# Nanobody substitutions against a Rhodocytophaga TolC family protein

Target, a TolC family protein from Rhodocytophaga (possibly a single domain): MPPSLKSFINSCLFLCLFIVQACTSDVEETQVLEAAQAYARQNSDIAVNIQAESILEDYARVKVTPKNPGEADEALMYLKKVKGRWEGISLGTGFSPEDYEKLGIPEKIR

Starting nanobody, numbered sequentially rather than by an antibody scheme: DVQLQESGGGLVQAGGSLRLSCAASGSISSFKTVGWWRQAPGKEREFVARIIPGFIITLADSVKGRFTISIDSAENTLALQMNRLKPEDTAVYYCFAKSSSEYWGQGTQVTVSS

Co-folded model of the target and the binder:
Amino acid sequence: MPPSLKSFINSCLFLCLFIVQACTSDVEETQVLEAAQAYARQNSDIAVNIQAESILEDYARVKVTPKNPGEADEALMYLKKVKGRWEGISLGTGFSPEDYEKLGIPEKIR
Amino acid sequence: DVQLQESGGGLVQAGGSLRLSCAASGSISSFKTVGWWRQAPGKEREFVARIIPGFIITLADSVKGRFTISIDSAENTLALQMNRLKPEDTAVYYCFAKSSSEYWGQGTQVTVSS
Repeated sequence: MPPSLKSFINSCLFLCLFIVQACTSDVEETQVLEAAQAYARQNSDIAVNIQAESILEDYARVKVTPKNPGEADEALMYLKKVKGRWEGISLGTGFSPEDYEKLGIPEKIR
Repeated sequence: DVQLQESGGGLVQAGGSLRLSCAASGSISSFKTVGWWRQAPGKEREFVARIIPGFIITLADSVKGRFTISIDSAENTLALQMNRLKPEDTAVYYCFAKSSSEYWGQGTQVTVSS
């Protein structure tokens, strides 16, 4: 049995793991941003940028920035992954320690 | 009919903090606007802070940097965190929600003493 066949199979498995890992990371950020848009529930006359700042385990932090600073204030949105789906759980301009604890937000993404 | 109930008002020294909370009988996420207004004795009711559920937030210039507003979808509550309070912040604070109609809470008194 030629050793090149075993080496080829192992190399293909390793390459597939890299591809799956990269796709999973991009897919997670995309799913977070899609859930953030769904949490918004409307098209606003105010244009905003939505940026995933952190994704940690089952929690995500998204920053919402108005494209024109005078039209609105910057906001933070927190999302939680529940049963494999990302859902918005809170939106605000600031959060107290009590808010973070009630929401279950990990300290690293507060 | 939507019912809004404020809590967390009280007496505080200047420089102190208070947190107001508003519980709603209907889903806060379903309103076109939720927010806080306040009314000082002998004055007209004035805007403090507003969220269009989703992602648009506006605060009055007089409270920016001192007040923050947030919603908790699971608890169905709207909060106003008031820091570095001044005597000028003394007022009755009203929770406000708008859909096809406007809804107001009964108000909660905030008194800031020197």

Nothing here is measured in a laboratory: every structure and outcome is a computed prediction.

## The CDR2 tip and neighbouring CDR1

Step 1. Does Gly54Pro/Ile56Leu disrupt the binder's association with the target?

Result: Yes, association is predicted to be severely disrupted, and the starting design remains the parent. In its CDR2, Gly54 grazes target Tyr39, Ala40 and Leu91, while Ile56 rests against target Ile46. The variant cannot be placed on the target with confidence. Proline may restrict a backbone that needs glycine's freedom, but this step cannot separate the two substitutions.

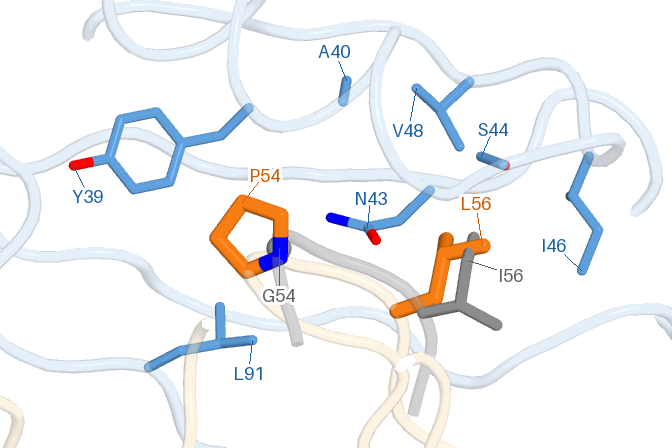
Gly54Pro/Ile56Leu near target Tyr39, Ala40, Ile46 and Leu91, with old side chains gray, new ones orange and target residues blue. Each close-up shows one of several predicted models, with close polar atoms joined by dashes; the text goes by what most predictions agree on, which may be fewer bonds.

Step 2. Is the interaction with the target likely to be reinforced by Phe31Leu/Ile56Val?

Result: Yes, the prediction is a reinforced interaction, and both substitutions pass into the parent. Neither residue at CDR1 position 31 holds a steady target contact. Val56 keeps the hydrophobic contact with target Ile46, and binder Phe55 now also reaches target Gln37. A smaller neighbour may let that ring settle better, though neither substitution can be credited alone.

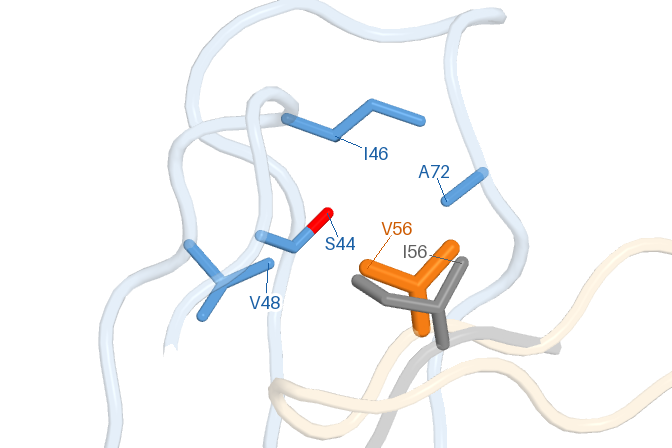
Ile56Val with target Ser44, Ile46, Val48 and Ala72.

Step 3. Up, down, or flat: predicted binding after Lys32Gln/Phe55Leu/Ile57Val?

Result: Down, so the parent stays. Binder Phe55 lies in a largely hydrophobic patch of target Ala36, Gln37, Ala40, Val48, Ile50, Val64 and Met77, whereas Leu55 meets only Ala40, Ser44 and Val48. Val57 keeps the contacts of Ile57, and CDR1 position 32 loses a faint touch on target Gln42. Reduced coverage at 55 is a plausible cause, but it is not isolated here.

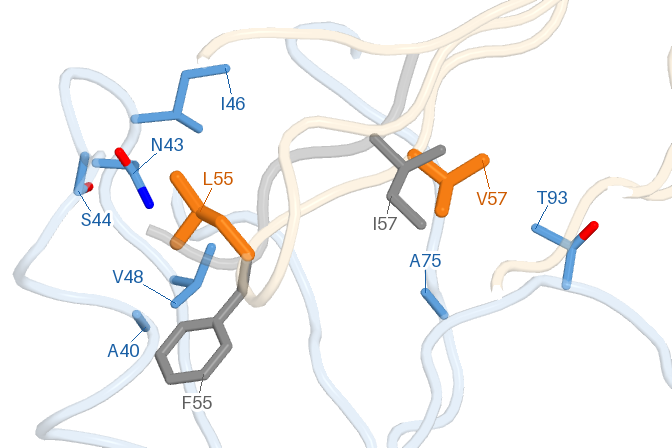
Phe55Leu/Ile57Val with target Ala40, Ser44, Val48, Ala75 and Thr93.

Step 4. Does Phe55Val disrupt the binder's association with the target?

Result: Yes, modelled association suffers greatly, and the parent is kept. Val55 meets target Ala40 and the polar Asn43 and Ser44, leaving most of the hydrophobic patch. Binder Ile52 and Val56 pick up contacts, but Leu59 no longer leans on target Asp73, nor Ile71 on target Leu91. In this parent, the loop seems to depend on the bulk of an aromatic ring.

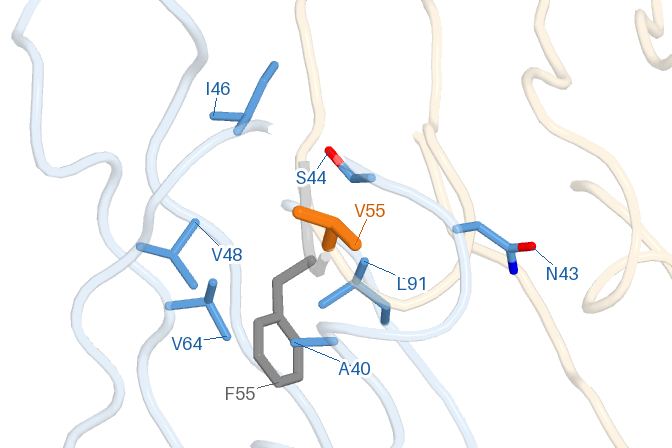
Phe55Val with target Ala40, Asn43, Ser44, Val48 and Val64.

## Around the target's Glu71–Asp73 loop

Step 5. Is the interaction likely to be reinforced by Ser29Lys/Thr58Ser?

Result: No, it is predicted to be badly undermined, and neither substitution is kept. In the parent, CDR1 Ser29 brushes target Arg41, and CDR2 Thr58 skims target Glu71, Ala72 and Asp73. The variant has no reliable bound arrangement. Lysine near arginine could be repelled by the like charge, but either substitution might be responsible.

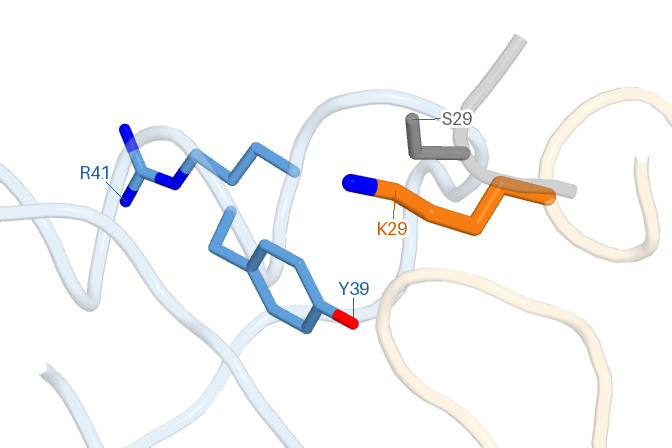
Ser29Lys with target Tyr39 and Arg41.

Step 6. Up, down, or flat: predicted binding after Thr58Ser alone?

Result: Far down, and the parent stands. Ser58 makes the same light contacts with target Glu71, Ala72 and Asp73, so the contacts do not explain the loss. Threonine's branched side chain favors an extended backbone and may help hold CDR2 in shape. This substitution could account for step 5 without any harm from Lys29.

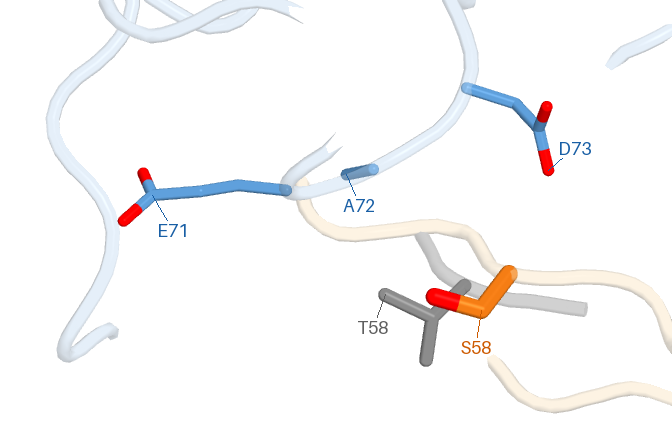
Thr58Ser with target Glu71, Ala72 and Asp73.

Step 7. Does Ile57Thr disrupt association with the target?

Result: Yes, the predicted disruption is large, and the parent keeps Ile57. This CDR2 residue forms a backbone hydrogen bond with target Asp73 and nestles against target Ala75, Leu91, Gly92 and Thr93. With threonine, no dependable complex emerges. Threonine is also branched, but it is shorter and carries a hydroxyl, which probably suits this mostly nonpolar surface poorly.

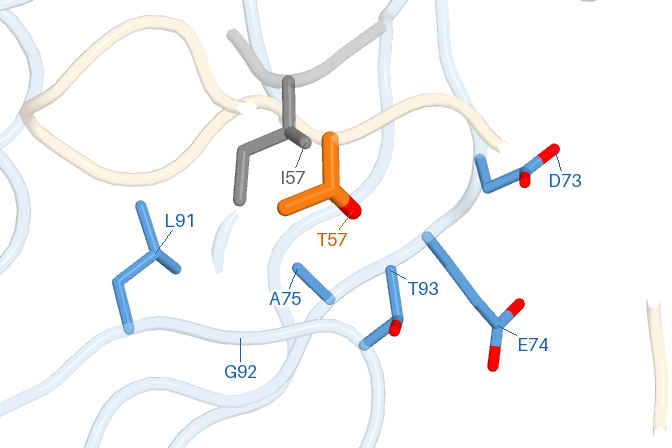
Ile57Thr with target Asp73, Ala75, Leu91, Gly92 and Thr93.

Step 8. Is Thr58His likely to reinforce the interaction?

Result: No, the computed interaction is undermined, and the parent is unchanged. His58 retains only a glancing contact with target Asp73, losing those with Glu71 and Ala72. The larger ring finds no new partner, even beside this acidic loop.

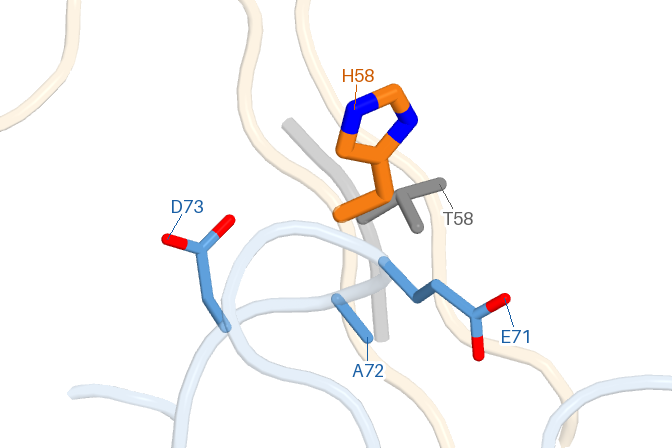
Thr58His with target Glu71, Ala72 and Asp73.

Step 9. Up, down, or flat: predicted binding after Thr58Gly?

Result: Down, so Thr58 stays. Gly58 likewise only grazes target Asp73. Serine preserves more of the contacts than glycine or histidine yet fares worse, so contact loss is a poor guide here. All three lack threonine's branch next to the backbone, which fits a role in shaping the binder.

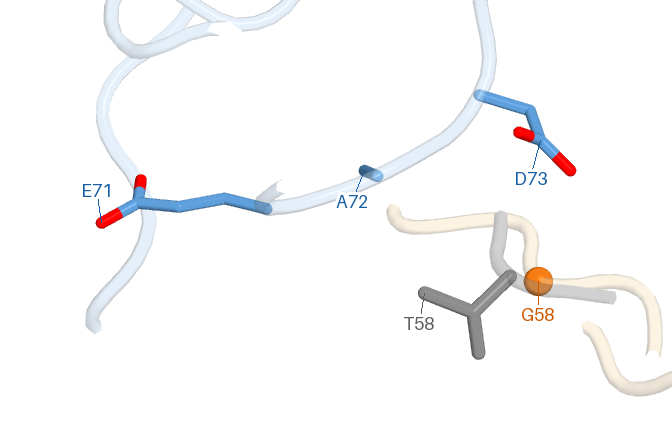
Thr58Gly with target Glu71, Ala72 and Asp73.

## The CDR2 turn and binder position 57

Step 10. Does Gly54Pro on its own disrupt association?

Result: Yes, predicted association is much weaker, and the parent is retained. In this comparison, Gly54 makes a backbone hydrogen bond with target Gln42. Pro54 instead presses against target Ala40 and Arg41, and binder Phe55 loses target Ala36. Proline has no backbone amide hydrogen and little freedom to rotate, either of which may upset the turn.

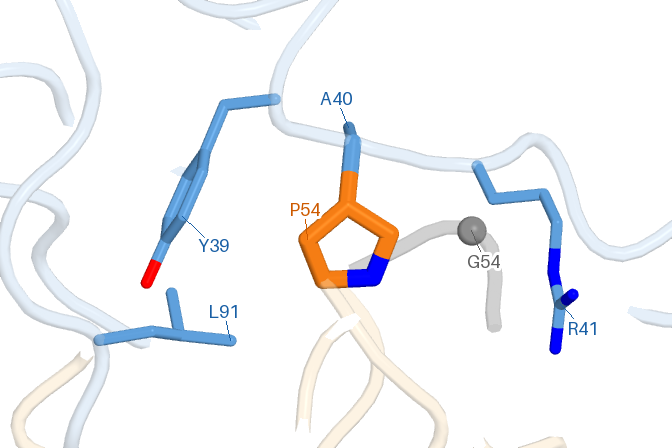
Gly54Pro with target Tyr39, Ala40, Arg41 and Leu91, the old binder overlaid on the new pose.

Step 11. Is the interaction likely to be reinforced by Pro53Gly/Ile57Thr?

Result: No, it is predicted to be heavily undermined, and the pair is dropped. Binder position 53 trades proline's contact with target Gln42 for a backbone hydrogen bond with Ser44. Thr57 keeps only target Thr93 and loses the bond to Asp73, while binder Phe55 and Ser73 also shed contacts. Ile57Thr is very damaging alone, so this step says little about Pro53Gly.

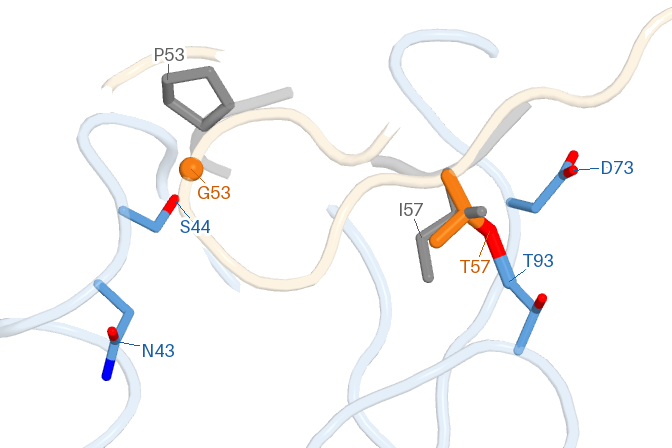
Pro53Gly/Ile57Thr with target Asn43, Ser44, Asp73 and Thr93, the old binder overlaid on the new pose.

Step 12. Up, down, or flat: predicted binding after Ile57Phe?

Result: Sharply down, and the parent holds. Phe57 has the same partners as isoleucine, including the backbone bond with target Asp73. However, binder Phe55 gains target Ile46 while losing Ala36, Gln37 and Ile50. The extra bulk at 57 seems to shift the loop, so the cost of a substitution may appear at another residue.

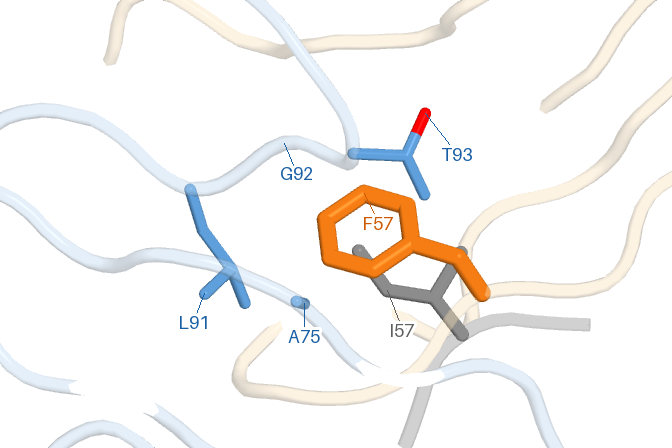
Ile57Phe with target Ala75, Leu91, Gly92 and Thr93.

Step 13. Does Pro53Leu/Ile57Phe disrupt the binder's association?

Result: Yes, severe disruption is predicted, and neither substitution is carried forward. The parent's Pro53 lies against target Gln42 and its Ile57 against the surface around target Leu91, but the variant's placement is too uncertain to compare contacts. Leu53 does not rescue Phe57, and its own effect remains unknown.

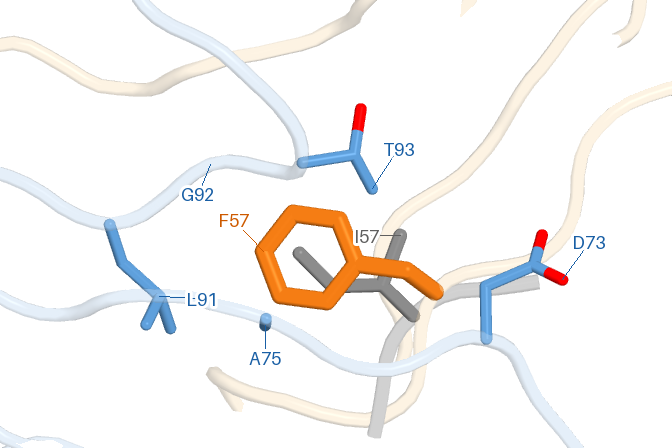
Ile57Phe with target Asp73, Ala75, Leu91, Gly92 and Thr93.

## Along target Tyr39 to Gln42

Step 14. Is Pro53Gly alone likely to reinforce the interaction?

Result: Yes, the modelled interaction is reinforced, and Gly53 joins the parent. Proline's contact with target Gln42 gives way to light touches on Ala40, Arg41 and Gln42, and binder Ile71 stops resting on target Leu91. These contacts do not explain the gain; glycine may let the turn relax. The loss in step 11 now points more firmly to Ile57Thr.

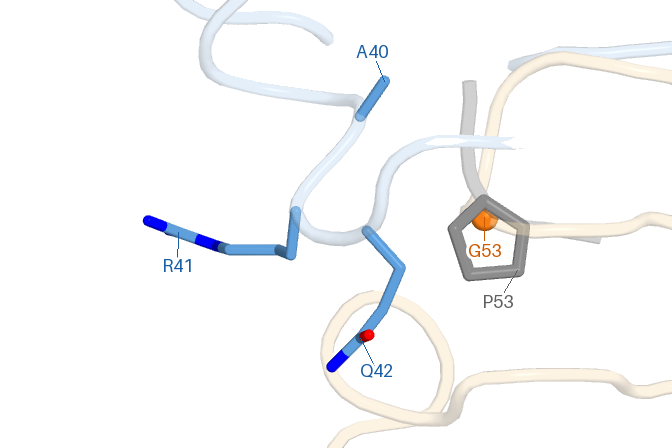
Pro53Gly with target Ala40, Arg41 and Gln42.

Step 15. Up, down, or flat: predicted binding after Ser29Asn/Gly54Phe/Phe55Val?

Result: Up, and all three substitutions enter the parent. Asn29 forms a backbone-mediated hydrogen bond with target Arg41, which serine only brushes. Phe54 rests against target Tyr39, replacing glycine's faint contacts. Val55 keeps target Ala40 but gives up Val48, Ile50 and Met77. Phe55Val is very costly in step 4, so its surroundings evidently matter: a ring at 54, beside the flexible Gly53, may make one at 55 dispensable.

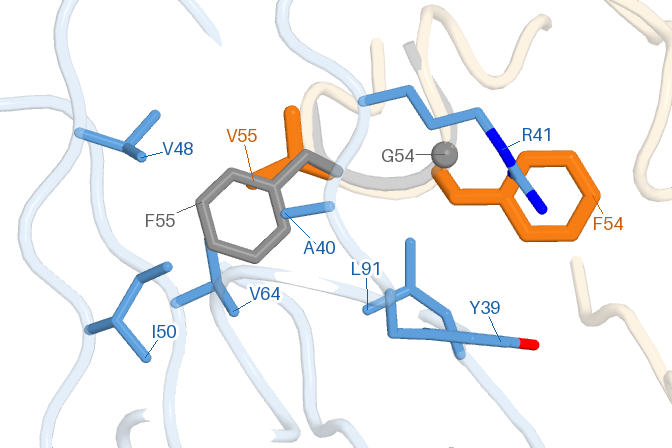
Gly54Phe/Phe55Val with target Tyr39, Ala40, Arg41, Val48 and Ile50.

Step 16. Does Val55Phe disrupt association with the target?

Result: No, predicted association is essentially unaffected, and the parent keeps Val55. The restored ring reaches beyond target Ala40 to Gln37, Val48, Ile50 and Met77, while binder Asn29 loses its hydrogen bond with target Arg41. These changes may offset each other. The tie suggests that the gain in step 15 comes from Ser29Asn, Gly54Phe or both.

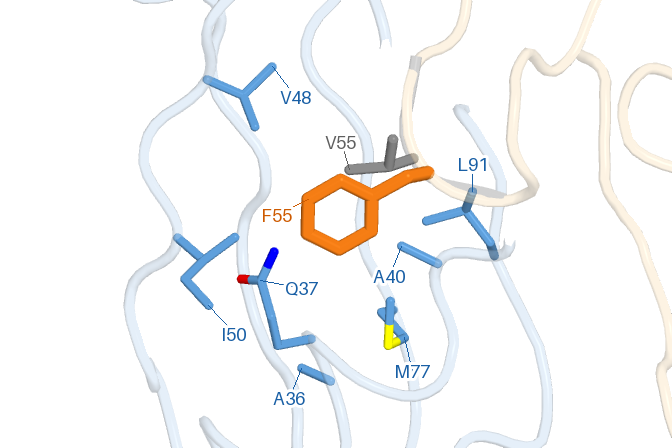
Val55Phe with target Gln37, Ala40, Val48, Ile50 and Met77.

## The whole interface

The best design overall is the one from step 15, which carries Ser29Asn/Phe31Leu/Pro53Gly/Gly54Phe/Phe55Val/Ile56Val. Its predicted binding is far better than that of the starting nanobody, and its interface is modelled with confidence.

Final sequence: DVQLQESGGGLVQAGGSLRLSCAASGSINSLKTVGWWRQAPGKEREFVARIIGFVVITLADSVKGRFTISIDSAENTLALQMNRLKPEDTAVYYCFAKSSSEYWGQGTQVTVSS

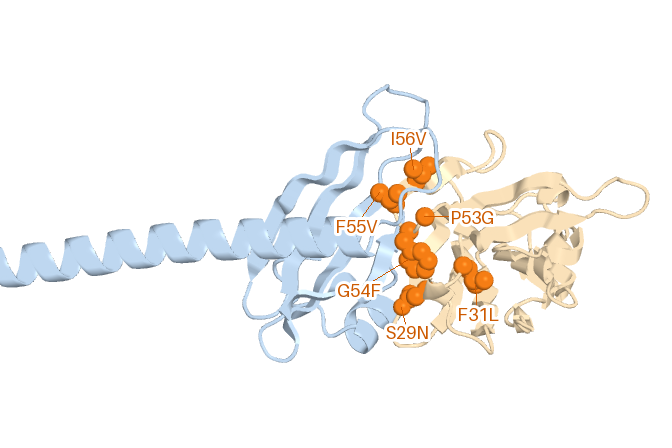
The final complex, with the target pale blue, the binder pale orange and side chains that differ from the start as orange spheres.

The predictions favor a binder that uses its framework as well as CDR2. Binder Ile69, Ile71 and Ser73 pair backbone to backbone with target Thr93, Leu91 and Ile89, respectively, while binder Thr68 and Ser70 lie along target Thr93 to Phe95. Binder Arg19 and Lys64 form salt bridges with target Asp99 and Asp73. These contacts appear in both the starting and final designs, though no step tests a substitution there.

In CDR2, the predictions favor isoleucine at 57, nonpolar and moderately sized, with threonine at 58 and a compact hydrophobic residue such as valine at 56 against target Ile46. They prefer glycine to proline at 53. Every favored design has an aromatic ring at the tip, either at 55 in the patch around target Val48 or, alongside Gly53 and Asn29, at 54 against target Tyr39; having both brings no clear further gain. They disfavor proline at 54, polar threonine or bulky phenylalanine at 57, serine, histidine or glycine at 58, and shrinking Phe55 while the rest of the turn stays unchanged.